# Nanobody variants against the dioxygenase LpxO

Target, the Fe(2+)/alpha-ketoglutarate-dependent dioxygenase LpxO from Gammaproteobacteria: MFATLPDGSRLPRHRDPYAGSLRFHLGLATPNDDRCFIEVDGQRYSWRDGEGVLFDETYIHYAENTSGENRLILFCDIERPMRYRWAQKS

Starting nanobody, numbered sequentially rather than by an antibody scheme: QVQLQESGGGLVQAGSSLRLACAATGSISSPIVMGWYRQAPGKQRGMVAIIFSGGTTRYADSVKGRFTISRDNAKNTVYLQMNSLKPEDTATYYCHAFFRDYDGDDVDLFAYWGQGTQVTVSS

Every structure and binding outcome here is computed, not measured.

## CDR3, CDR2 and the target's hydrophobic residues

Q: Does p.Val107Trp/p.Asp108His, in CDR3, leave binding intact?

A: No, it is predicted to impair binding. In the starting design, the first reference, Val107 rests against target Ile78, Met82 and Tyr84, and Asp108 forms a salt bridge with target Arg85. The variant has no reliable placement. Extra bulk, the lost charge or both could be responsible.

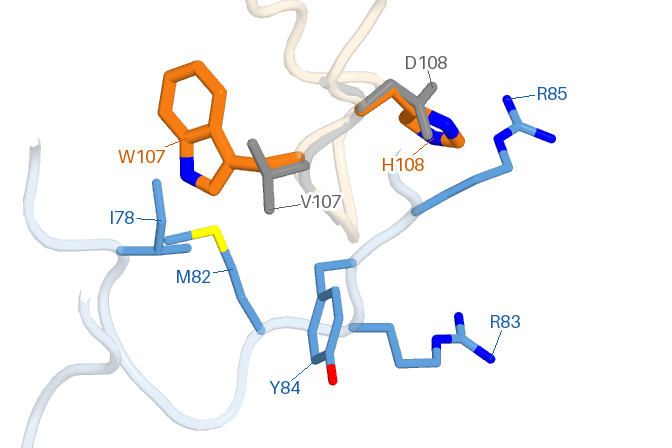
The p.Val107Trp/p.Asp108His variant laid onto the earlier pose beside target Ile78 and Met82 to Arg85, with old side chains gray, new ones orange and target residues blue. Dashes in these pictures mark polar contacts in a single prediction; the discussion ignores those that don't recur across predictions.

Q: Briefly: p.Thr56Val/p.Arg58Ile/p.Phe98Ile and binding?

A: Predicted binding is greatly impaired. In CDR2, Thr56 and Arg58 normally lie against target Phe2, while Phe98 in CDR3 meets target Phe24, Leu26, Leu74 and Trp86. Although all three new side chains are hydrophobic, no dependable pose emerges, suggesting that shape matters as well as greasiness.

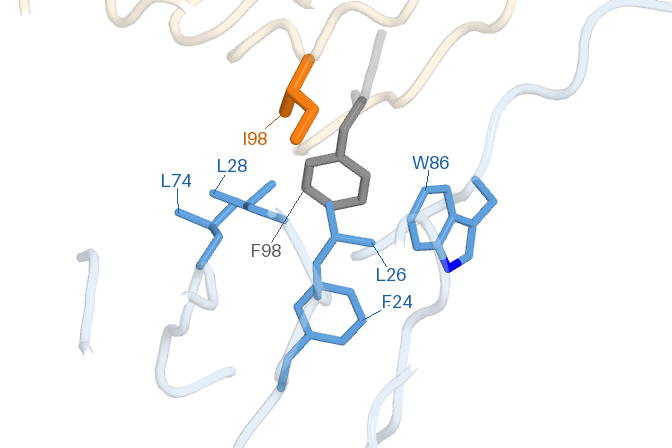
The p.Phe98Ile replacement among target Phe24, Leu26, Leu28, Leu74 and Trp86.

Q: Quick sanity check on p.Ile28Thr/p.Arg58Lys/p.Phe110Leu: gain, loss, or wash?

A: A predicted gain, and this variant becomes the reference. Lys58 keeps arginine's charge and its contacts with target Phe2 and Leu72. In CDR3, Leu110 only grazes target Ala87, where phenylalanine lay against it. CDR1 position 28 has no consistent contact before or after. The contacts do not explain the gain.

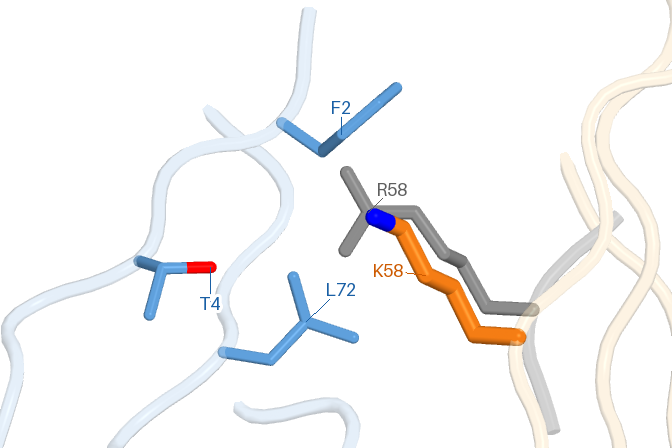
The p.Arg58Lys replacement beside target Phe2, Thr4 and Leu72.

Q: Is the effect of p.Phe98Leu on predicted affinity positive, negative, or null?

A: Strongly negative. This replacement alone leaves the nanobody without a convincing pose. Leucine is hydrophobic too, but presumably cannot match the broad, flat ring that spans target Phe24, Leu26, Leu74 and Trp86. The same shortfall may have affected isoleucine here.

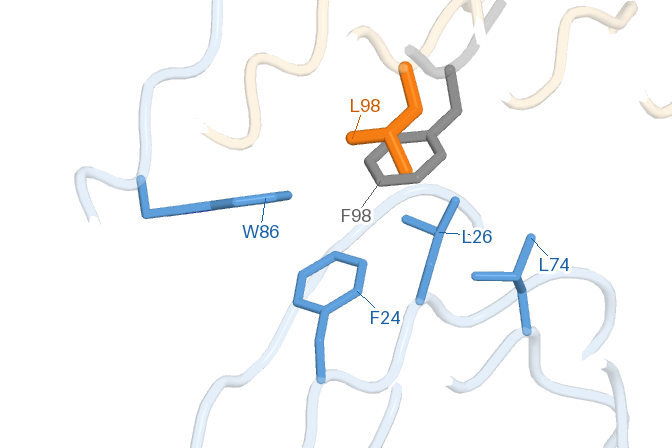
The p.Phe98Leu replacement with target Phe24, Leu26, Leu74 and Trp86.

## Around target Phe2 and Arg83

Q: With p.Phe52Tyr/p.Gly104Pro/p.Val107Gln, is binding to the target tightened or loosened?

A: Much loosened, by the look of the prediction, with no trustworthy pose. In the reference, CDR2's Phe52 contacts target Phe2 and Leu28, and CDR3's Gly104 brushes target Met82. Tyrosine and glutamine bring polar groups to hydrophobic contacts, while proline restricts a flexible backbone. Any of these could do the damage.

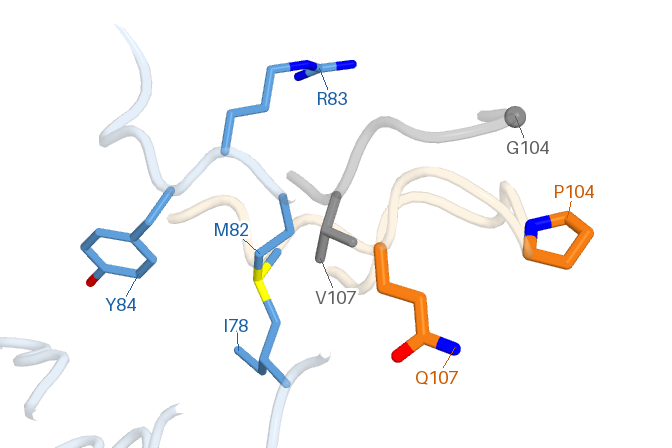
The p.Val107Gln/p.Gly104Pro replacements near target Ile78, Met82, Arg83 and Tyr84.

Q: Does p.Val107Trp/p.Leu109Ile leave binding intact?

A: No, predicted binding is severely impaired, and the nanobody cannot be placed with confidence. Val107 and Leu109 normally hydrogen-bond through their backbones to target Arg83, Arg85 and Ala87, like paired strands in a sheet. Leu109 also nestles against target Phe24, Ile78 and Trp86. Both variants carrying Trp107 lose their pose, which hints at crowding, though neither tests it alone.

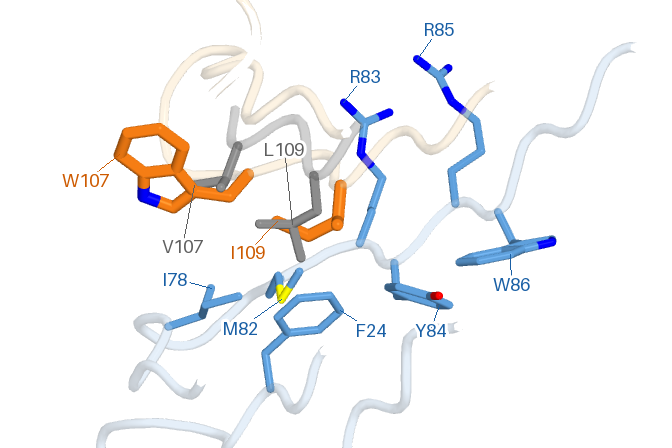
The p.Leu109Ile/p.Val107Trp replacements beside target Phe24, Ile78 and Met82 to Trp86.

Q: Briefly: p.Phe52Leu/p.Asp106Asn/p.Tyr112Phe and binding?

A: No real effect is predicted, and the reference stays. Leu52 keeps target Phe2 but loses Leu28, while the binder's Ile50 now reaches that same Phe2. In CDR3, Asn106 trades a salt bridge with target Arg83 for a hydrogen bond to its backbone, and Phe112 lies against target Lys89 as tyrosine did. Neighbouring CDR3 contacts come and go. Neither that salt bridge nor the tyrosine hydroxyl seems essential, although opposing effects could cancel.

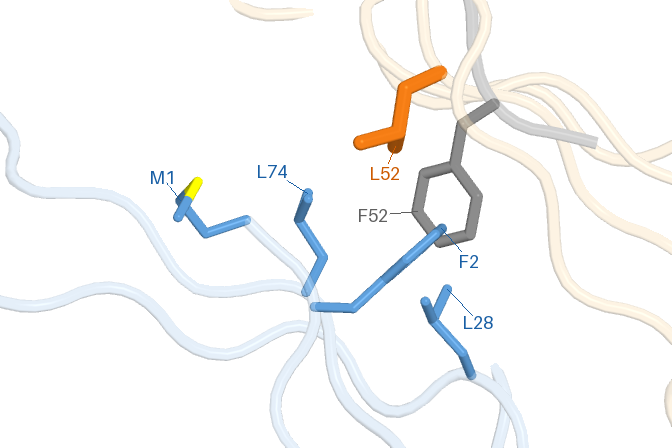
The p.Phe52Leu replacement near target Met1, Phe2, Leu28 and Leu74.

Q: Quick sanity check on p.Arg100Gly/p.Asp106Tyr: gain, loss, or wash?

A: A loss in predicted binding. Glycine removes the contact between CDR3's Arg100 and target Cys76, and may make the loop floppier. Tyr106 still lies against target Arg83, with a hydrogen bond in place of the salt bridge. Since the asparagine variant gives up that bridge without evident cost, suspicion falls on Gly100 or the tyrosine ring.

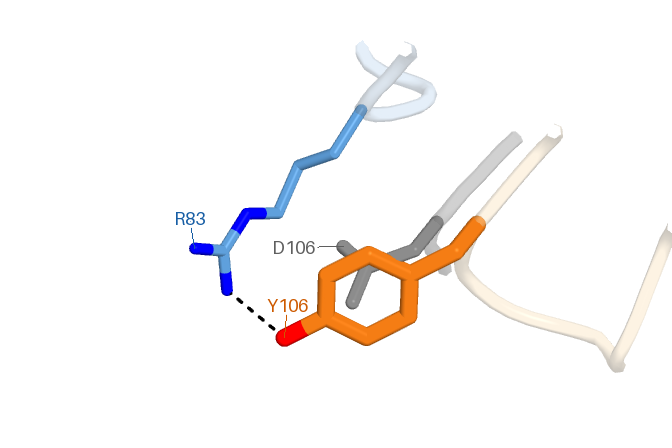
The p.Asp106Tyr replacement next to target Arg83.

Q: Is the effect of p.Phe52Pro/p.Asp105Arg on predicted affinity positive, negative, or null?

A: Negative. Pro52 retains target Phe2 but not Leu28. In CDR3, Asp105's backbone hydrogen bond to target Arg83 disappears, and Arg105 scarcely reaches target Met82 and Arg83. The binder's Thr56 also loses target Phe2, and its Val107 loses target Tyr84. The leucine variant tolerates losing the Leu28 contact, so proline's rigidity or the reversed charge at 105 may matter more.

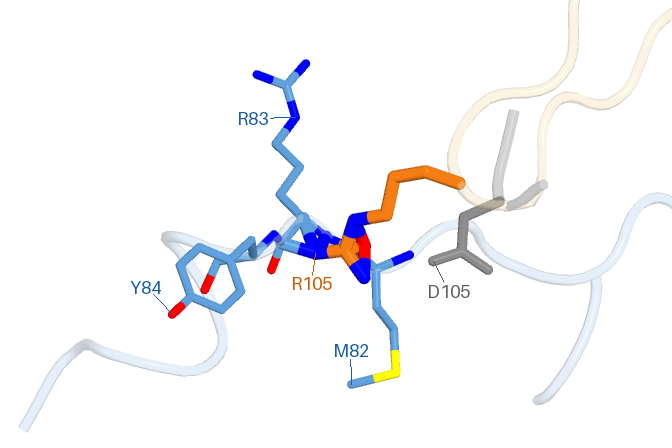
The p.Asp105Arg replacement beside target Met82, Arg83 and Tyr84.

## The C-terminal stretch of CDR3 and its neighbours

Q: With p.Phe52Tyr/p.Phe98Ser/p.Leu110Trp, is binding tightened or loosened?

A: Greatly loosened in the model, which finds no credible pose. Small, polar serine cannot cover the hydrophobic target patch beneath Phe98, and that could suffice, given the leucine result there. The hydroxyl added near target Phe2 and the large ring added near target Ala87 cannot be judged separately.

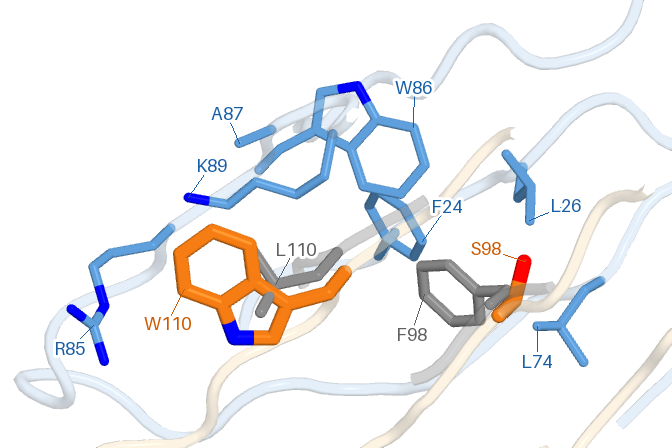
The p.Phe98Ser/p.Leu110Trp replacements with target Phe24, Leu26, Leu74, Trp86 and Ala87.

Q: Does p.Pro31Met/p.Ala111Ser leave binding intact?

A: Yes, and it is predicted to improve it, making this the new reference. Ser111 keeps alanine's contact with target Trp86 and its backbone bonds to target Ala87 and Lys89, and adds a hydrogen bond to the backbone of target Gly50. The binder's Val33 and His96 gain target Leu28 and Gly50 respectively, while its Phe98 loses target Trp86. Serine's small hydroxyl is a plausible cause. Position 31 makes no lasting contact either way, but removing its proline could reshape CDR1.

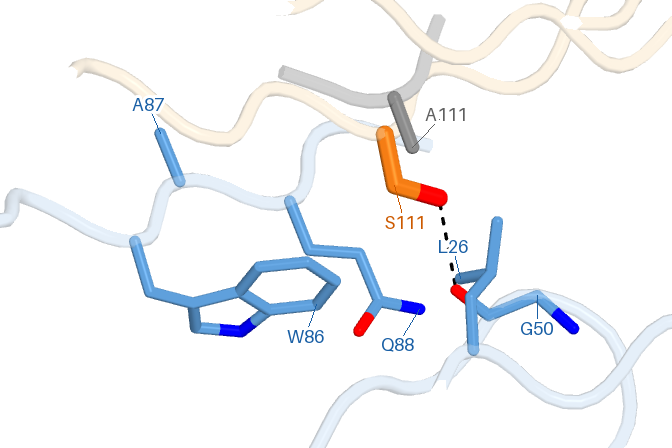
The p.Ala111Ser replacement among target Leu26, Gly50, Trp86, Ala87 and Gln88.

Q: Briefly: p.Leu109Phe/p.Leu110Tyr and binding?

A: The pair impairs predicted binding. Phe109 preserves the backbone pairing and contacts with target Ile78 and Trp86, but exchanges target Phe24 for Tyr84. Tyr110 lies more fully against target Ala87, yet the binder's Val33 loses target Leu28 and Leu74. The larger rings may nudge the nanobody away from that patch.

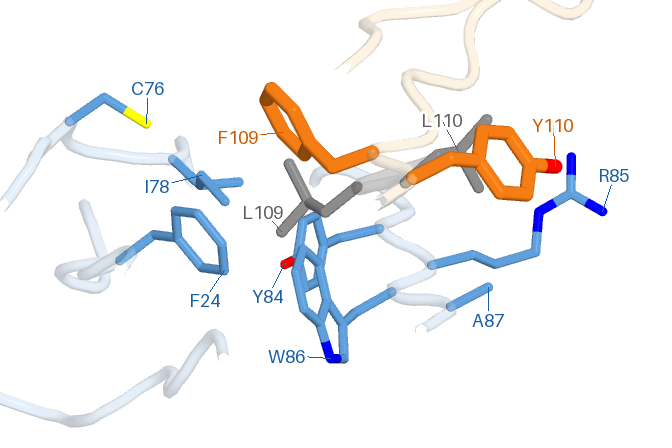
The p.Leu109Phe/p.Leu110Tyr replacements near target Phe24, Ile78, Tyr84, Trp86 and Ala87.

## CDR3 along target Arg83 to Ala87

Q: Quick sanity check on p.Asp106Arg: gain, loss, or wash?

A: A predicted gain, and it is carried into the reference. Asp106 forms salt bridges with target Arg83 and Arg85, whereas arginine puts a like charge near both. However, its long side chain lies against target Arg83 and Tyr84, and the binder's Asp105 takes up a salt bridge with that arginine. These contacts may outweigh the repulsion, although the tyrosine variant cautions against crediting size alone.

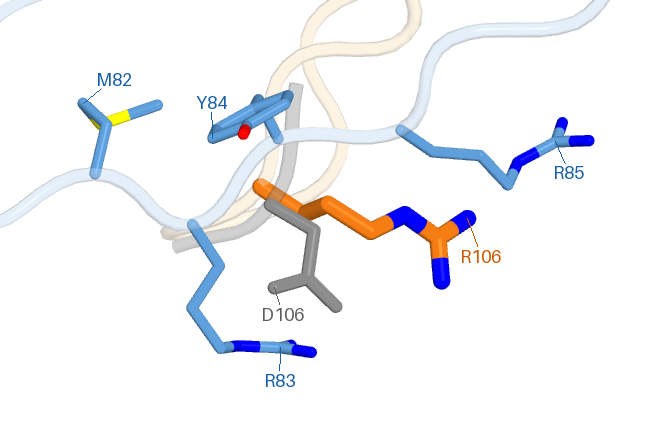
The p.Asp106Arg replacement alongside target Met82, Arg83, Tyr84 and Arg85.

Q: Is the effect of p.Asp108Leu on predicted affinity positive, negative, or null?

A: Negative. Asp108 lies against target Arg85 and forms a salt bridge with it, while leucine finds no stable partner. The binder also loses Ile32's contact with target Leu74, Tyr102's with target Met82, and Asp105's backbone bond to target Arg83. The acid appears to help hold the loop in place, consistent with the earlier variant carrying histidine here.

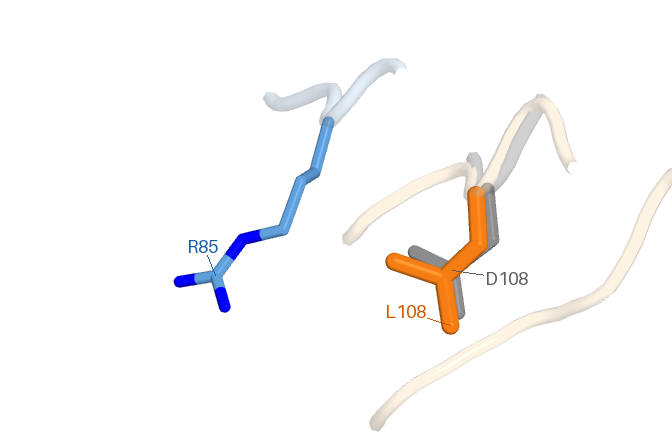
The p.Asp108Leu replacement facing target Arg85.

Q: With p.Asp105Tyr/p.Leu109Ala/p.Tyr112Trp, is binding tightened or loosened?

A: Sharply loosened, going by the prediction, and no reliable pose remains. Tyrosine cannot reproduce Asp105's salt bridge with target Arg83, alanine is probably too short to fill Leu109's place against target Phe24 and Trp86, and tryptophan adds bulk beside target Lys89. Their shares of the loss are unknown.

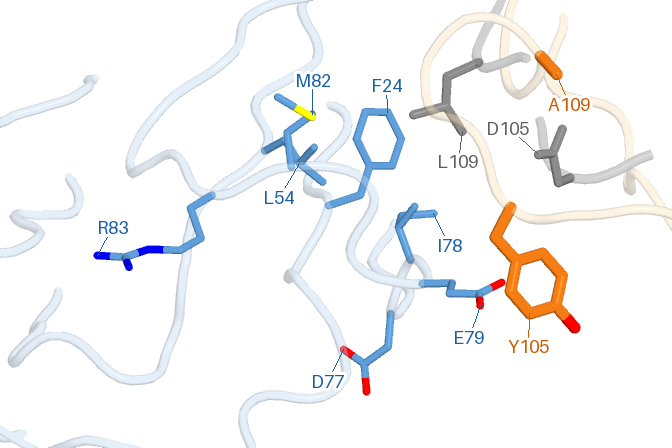
The p.Leu109Ala/p.Asp105Tyr replacements with target Phe24, Leu54, Ile78, Met82 and Arg83.

Q: Does p.Leu109Pro leave binding intact?

A: No, it badly impairs predicted binding. Pro109 keeps target Phe24 but loses Trp86 and the backbone bonds to Arg85 and Ala87. Proline has no amide hydrogen to donate, which likely breaks the strand pairing. The nanobody shifts: framework Gln44 and Met47 gain hydrogen bonds to the target, but the binder's Ile32 and Val33 lose target Leu74, and its Ile50 loses target Leu28.

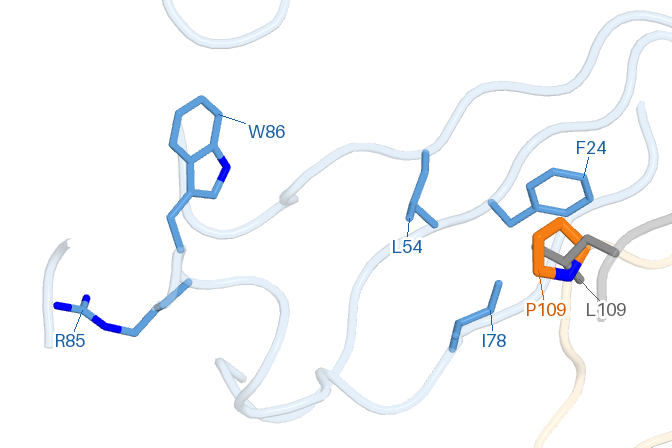
The p.Leu109Pro replacement among target Phe24, Leu54, Ile78, Arg85 and Trp86.

## The interface as a whole

The best design carries p.Ile28Thr/p.Pro31Met/p.Arg58Lys/p.Asp106Arg/p.Phe110Leu/p.Ala111Ser. Its predicted binding is far better than the starting design's, and the modelled interface is moderately confident.

Final sequence: QVQLQESGGGLVQAGSSLRLACAATGSTSSMIVMGWYRQAPGKQRGMVAIIFSGGTTKYADSVKGRFTISRDNAKNTVYLQMNSLKPEDTATYYCHAFFRDYDGDRVDLLSYWGQGTQVTVSS

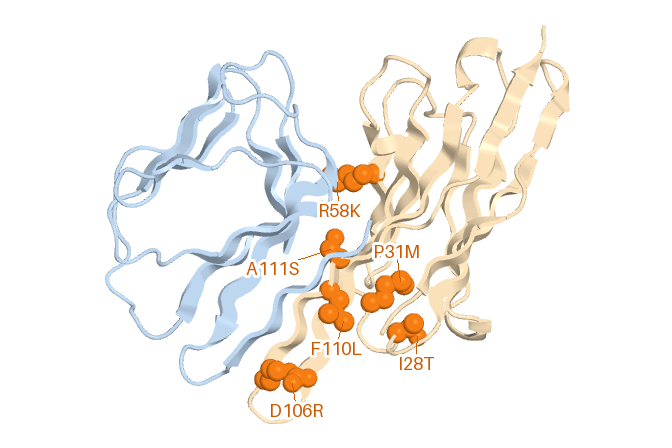
The whole final complex, with the target pale blue, the binder pale orange and side chains that differ from the start as orange spheres.

The predictions favor a CDR3 that pairs its backbone with target Arg83 to Lys89, through binder positions 105, 107, 109, 111 and 113. Along it, they favor compact valine at 107, leucine at 109 against target Phe24 and Trp86, and a small residue at 111, where serine can reach target Gly50. Phenylalanine at 98 is the clearest side-chain preference, covering target Phe24, Leu26 and Leu74. In CDR2, the best design keeps hydrophobic Phe52 and long-chained Lys58 against target Phe2.

Charge preferences depend on position: aspartate at 108 for target Arg85, probably aspartate at 105 for target Arg83, but arginine at 106 between them. The predictions argue against shrinking Phe98, putting proline at 109 or swapping the acid at 108 for leucine. Bulky or polar residues at 107 also look risky, though they are only tested alongside other replacements.